# Comparing minibinder variants against FdhD

The target is the formate dehydrogenase accessory sulfurtransferase FdhD from Coriobacteriia.

Target sequence: MYTREGAVHVRDEEVQGEHALDVHIDGTLAMRIVCSPSDLIELVLGRLFSEGIIQAEDDVDFMYLCEHGTIVRVLLKRKRALKPVEAPVVPSCCTGNKVFEALEQLDDDLRPVRPIDWDPAWVFALADVFAADTPMHRKTFGAHSCYLAIDGEVRYVCEDLGRHNAFDKVVGHALKNRDDLSRAVVFTSGRIPVDMVTKAIRAGIPVLASKAVPTDLTIELAHEFSLTLICSAHPDSMRVYSDPRWKDAPPRAGSWDASALPEAPARA

Starting binder sequence: SEKRVILRVRLINENGDELTFLREVKVPVDDFEKKLKKRVKEVVKELADEHPDLDLKKAIVEAVDEDGNQYLFIVLAEDLN

All structures and outcomes here come from computer modelling, not laboratory measurement.

## K58R

What happens when binder Lys58, on strand 3, becomes arginine?

Result: Predicted binding is much weaker, so the starting design remains the incumbent. Lysine forms salt bridges with target Glu57 and Asp58, whereas the arginine candidate cannot be placed reliably. Positive charge alone seems insufficient, perhaps because arginine's broad tip fits less well.

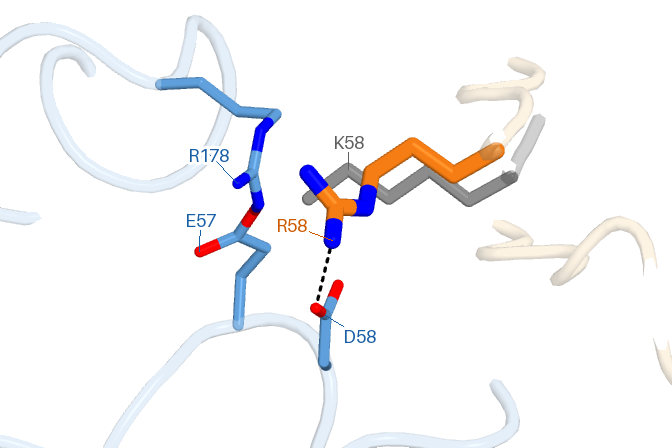
K58R beside target Glu57, Asp58 and Arg178, with the old side chain gray, the new one orange and target residues blue. Each close-up shows one of several predicted models, with close polar atoms joined by dashes; the text goes by what most predictions agree on, which may be fewer bonds.

## E62D

How does shortening binder Glu62, on strand 3, to aspartate affect the interface?

Result: Predicted binding is essentially unchanged, and the incumbent stays. Aspartate keeps the salt bridge to target Lys176 but loses glutamate's packing against it, suggesting that charge matters more than length here. Binder Arg8 also ends up near that like-charged lysine.

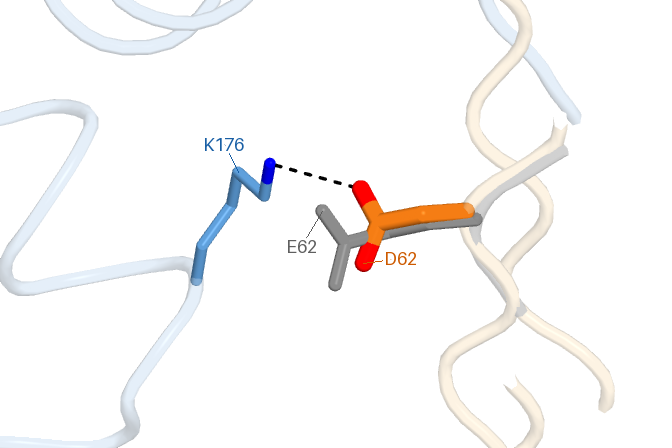
E62D beside target Lys176.

## L54H/D55P

What follows when binder loop residues Leu54 and Asp55 become histidine and proline?

Result: The modelled interaction gets stronger, and both swaps are carried forward. Neither position touches the target consistently, before or after, so contacts do not explain the gain.

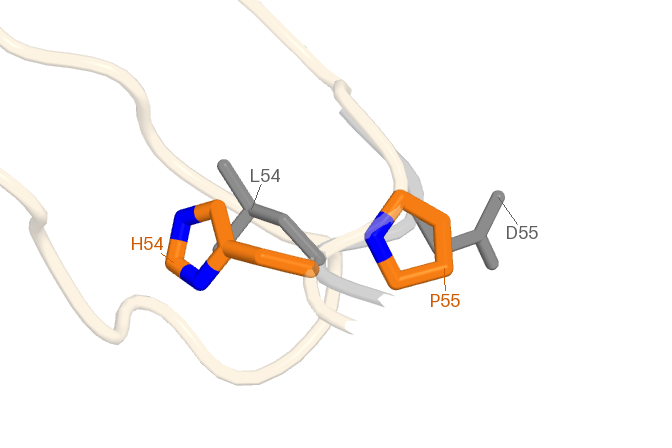
L54H/D55P, with no target residue near enough to show.

## R10M/L72Y

How does the binder fare with methionine for Arg10 on strand 1 and tyrosine for Leu72 on strand 4?

Result: This candidate is a poorer predicted binder and is dropped. Methionine loses arginine's hydrogen bond to the target Lys176 backbone and only grazes target Arg178. Tyrosine retains leucine's packing on target Ile41, Met63 and Lys176, adding a hydrogen bond to Glu57. Binder Gly16, Glu18 and Ile60 each lose a contact with Arg178, which may outweigh that addition.

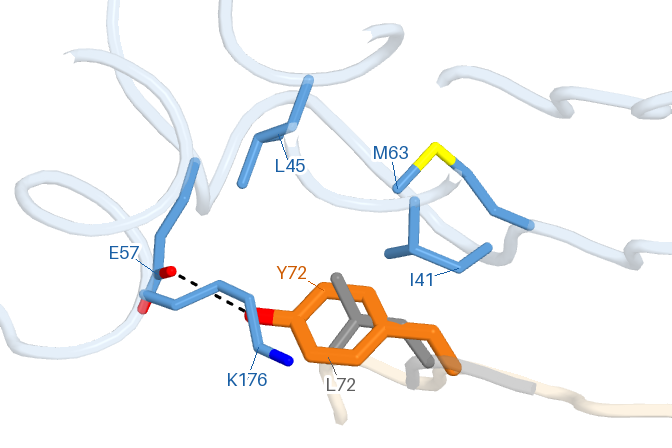
L72Y among target Ile41, Leu45, Glu57, Met63 and Lys176.

## E33T/K58Y

What comes of pairing threonine for binder Glu33, on helix 1, with tyrosine for Lys58?

Result: The modelled interface deteriorates sharply, and the incumbent stands. Position 33 still rests against target Tyr64. Position 58 trades its salt bridges for hydrogen bonds to target Glu57 and Arg178. Lost charge pairing is a plausible cause, although the swaps are not separated.

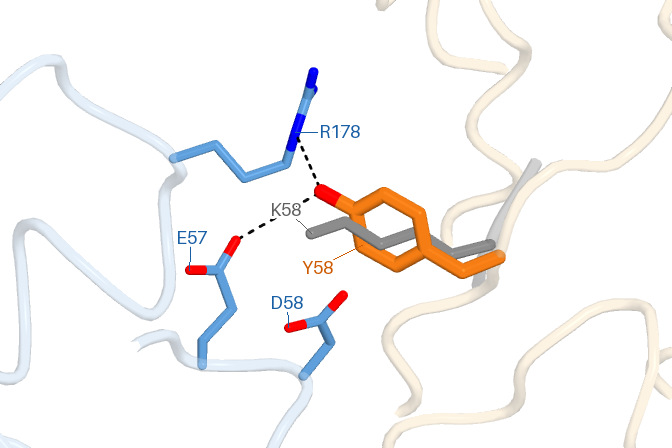
K58Y with target Glu57, Asp58 and Arg178.

## G16N/L76Y

What if binder Gly16 on strand 2 becomes asparagine and Leu76 on strand 4 becomes tyrosine?

Result: The pair is predicted to impair binding severely and is not kept. Glycine's backbone hydrogen bond to target Arg178 disappears, as does leucine's packing against target Asp58 and Lys77. The binder shifts, and neither new residue finds a lasting contact. Either swap could be responsible.

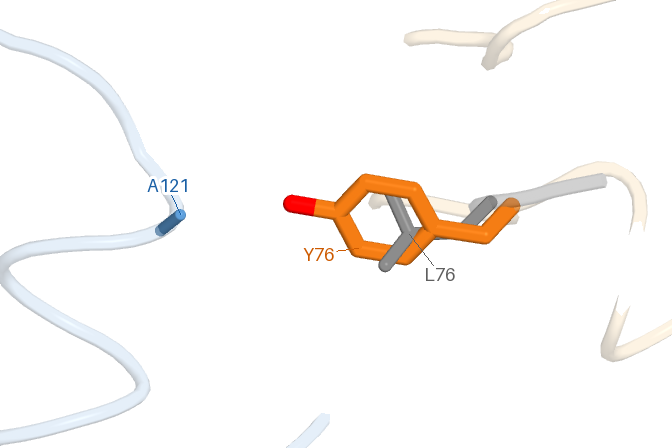
L76Y near target Ala121, with the old binder overlaid on the new pose.

## E62D/F73R

How does aspartate at binder position 62 combine with arginine for Phe73 on strand 4?

Result: Predicted binding is far weaker, leaving the incumbent in place. The model finds no dependable arrangement for this candidate. Because E62D alone makes little difference in the starting design, suspicion falls on F73R, which puts a charge where an aromatic ring lay against target Phe62.

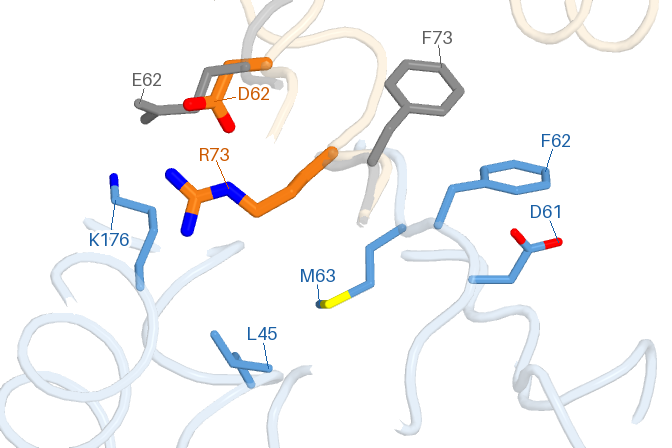
E62D/F73R overlaid on the earlier pose, with target Leu45, Asp61, Phe62, Met63 and Lys176.

## I60Y/Q70M

What is the effect of tyrosine for binder Ile60 on strand 3 plus methionine for Gln70 on strand 4?

Result: The modelled interaction gets much weaker, and both swaps are discarded. In the incumbent, Ile60 touches target Arg178, while Gln70 meets target Leu65 through packing and a backbone hydrogen bond. The candidate's placement is too uncertain to reveal which contact suffers.

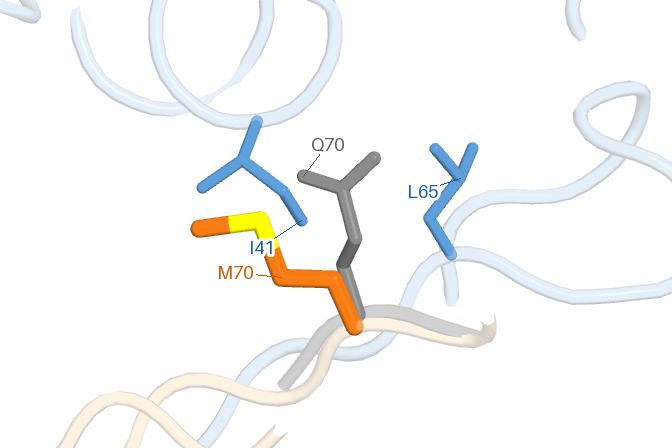
Q70M overlaid on the earlier pose, near target Ile41 and Leu65.

## G16W

What happens when binder Gly16 becomes tryptophan?

Result: The swap is predicted to improve binding, and this candidate becomes the incumbent. The backbone hydrogen bond to target Arg178 survives, and the new side chain lies against that arginine. Aromatic rings pair well with arginine's flat, charged end, which probably helps. Elsewhere, binder Glu33 gains a salt bridge to target Arg73, and binder Asn69 gains hydrogen bonds to target Tyr64 and the Glu67 backbone. Binder Glu33 and Leu72 lose some packing.

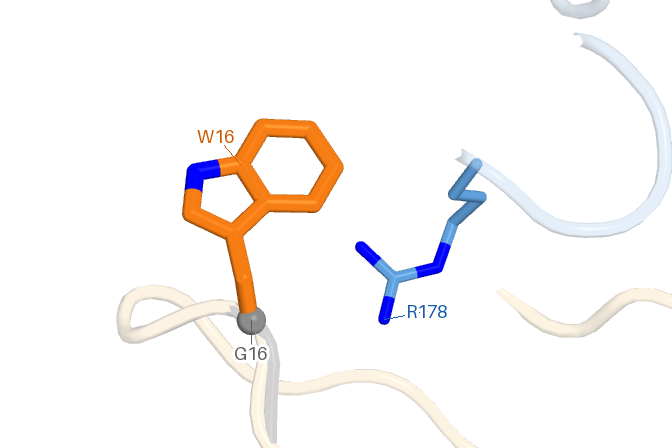
G16W beside target Arg178.

## R10K/N69Y

How does the binder respond to lysine for Arg10 and tyrosine for Asn69 on strand 4?

Result: It is a far poorer predicted binder, so the incumbent holds. No trustworthy complex emerges. The swaps replace residues that hydrogen-bond to target Lys176, Tyr64 and Glu67, and disturbing those bonds may explain the decline.

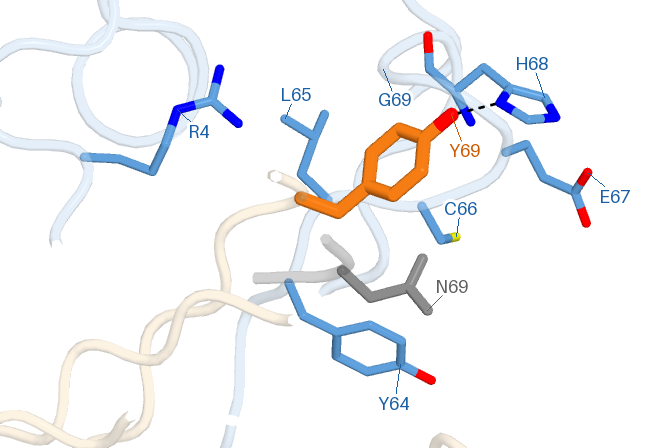
N69Y with nearby target residues, including Tyr64, Leu65, Cys66 and Glu67.

## E62N/Q70N

What if binder Glu62 and Gln70 both become asparagine?

Result: Predicted binding weakens greatly, and neither swap is retained. Neutral asparagine cannot reproduce the salt bridge to target Lys176, and a shorter residue at position 70 might pack less well against target Leu65. Both explanations are tentative because the candidate has no reliable placement.

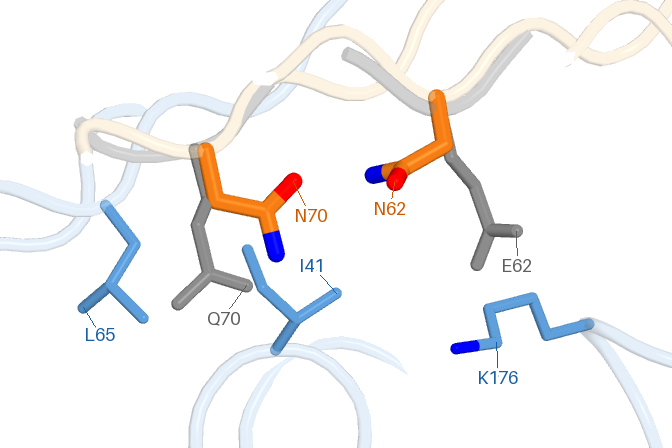
E62N/Q70N overlaid on the earlier pose, with target Ile41, Leu65 and Lys176.

## I6L/Y71W

What follows from leucine for binder Ile6 on strand 1 and tryptophan for Tyr71 on strand 4?

Result: The modelled interface improves, giving a new incumbent. Position 6 makes no consistent target contact in either form. Tryptophan, like tyrosine, sits against target Phe62 and Tyr64, and binder Leu72 regains its packing on target Ile41 and Lys176. The larger ring may cover this aromatic patch better, but neither swap is tested alone.

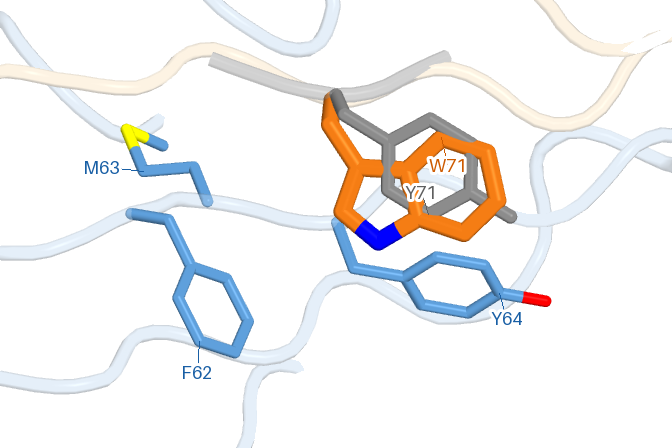
Y71W with target Phe62, Met63 and Tyr64.

## I60R/E62P

How do arginine for binder Ile60 and proline for Glu62 affect the complex?

Result: The modelled interaction gets far weaker, and the candidate is set aside. The new arginine forms a salt bridge with target Glu57, but binder positions 12 and 60 stop packing on target Arg178. Target Lys176 loses its salt bridge with binder position 62 and its hydrogen bond with binder Arg10. Proline may also distort the strand.

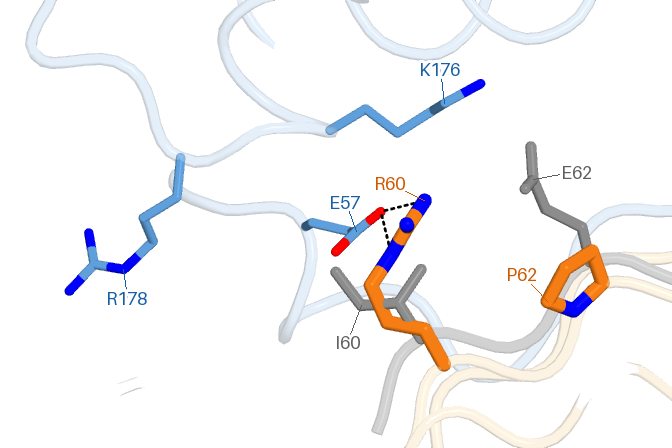
I60R/E62P with target Glu57, Lys176 and Arg178.

## E18Y/L72W

What happens with tyrosine for binder Glu18 on strand 2 and tryptophan for Leu72?

Result: Together they are predicted to impair binding heavily, so the incumbent remains. The binder adopts a different pose, with Tyr18 against target Ala264 and Trp72 against target Pro120, Phe124 and Met238. Losing glutamate's salt bridge to target Arg178, crowding leucine's site by target Met63, or both could disfavor the original arrangement.

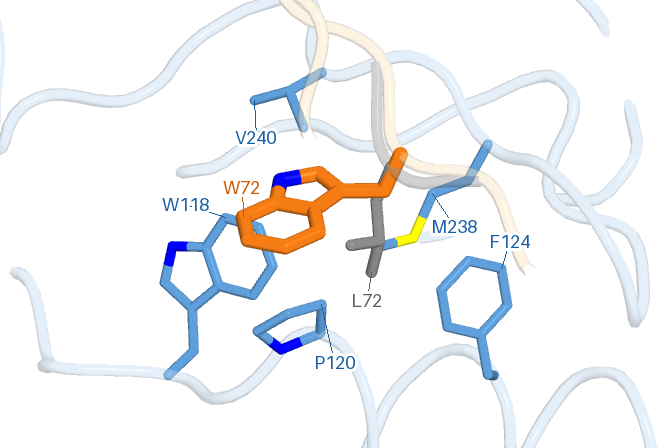
L72W near target Trp118, Pro120, Phe124, Met238 and Val240, with the old binder overlaid on the new pose.

## E33I

What does isoleucine do in place of binder Glu33?

Result: Predicted binding stays about level, and the incumbent keeps glutamate. Isoleucine preserves the packing on target Phe62 but gives up the salt bridge to target Arg73, which therefore appears dispensable.

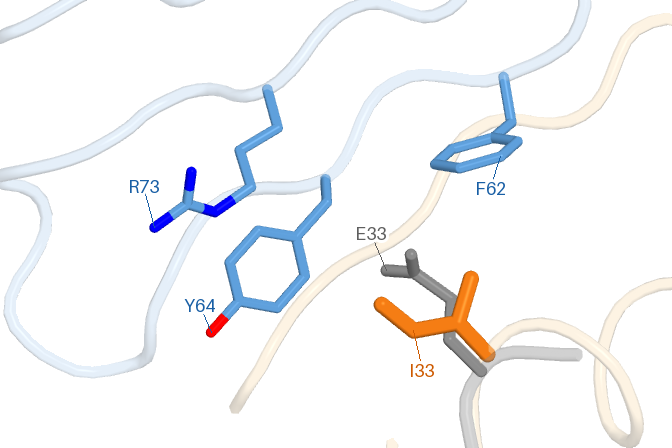
E33I with target Phe62, Tyr64 and Arg73.

## L54H/D55P/G16W/I6L/Y71W

The best design overall combines these swaps and is a much better predicted binder than the start, with a confidently modelled interface.

Final binder sequence: SEKRVLLRVRLINENWDELTFLREVKVPVDDFEKKLKKRVKEVVKELADEHPDHPLKKAIVEAVDEDGNQWLFIVLAEDLN

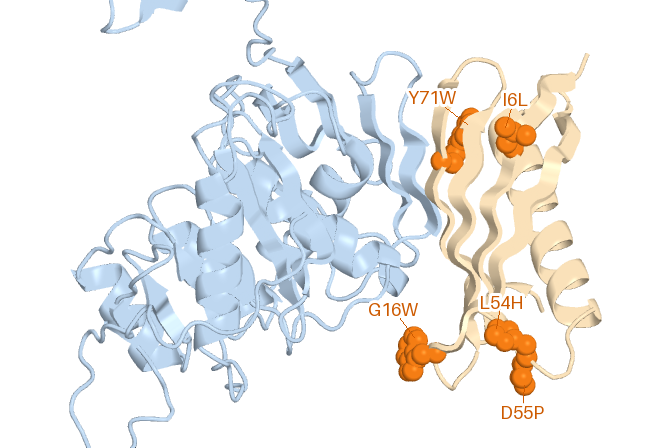
The whole final complex, with the target pale blue, the binder pale orange and side chains that differ from the start as orange spheres.

## What this target wants

The predictions favor a binder whose strand 4 pairs its backbone, at positions 70, 72 and 74, with target Leu65, Met63 and Asp61. Along that strand, they favor aromatic residues at 71 and 73 against target Phe62, leucines at 72 and 76, and a hydrogen-bonding asparagine at 69.

Target Arg178 is best served by binder Trp16, nonpolar Ile12 and Ile60, and acidic Glu18. Target Lys176 pairs with an acid at binder position 62, and its backbone with binder Arg10. Target Glu57 and Asp58 call for lysine at binder position 58. Binder position 33 is more permissive.

The predictions argue against arginine at binder position 58. With less certainty, because those swaps come in pairs, they also discourage removing the acids at 18 and 62, placing a charge at 73, or adding bulky aromatics at 58, 60, 69, 72 and 76.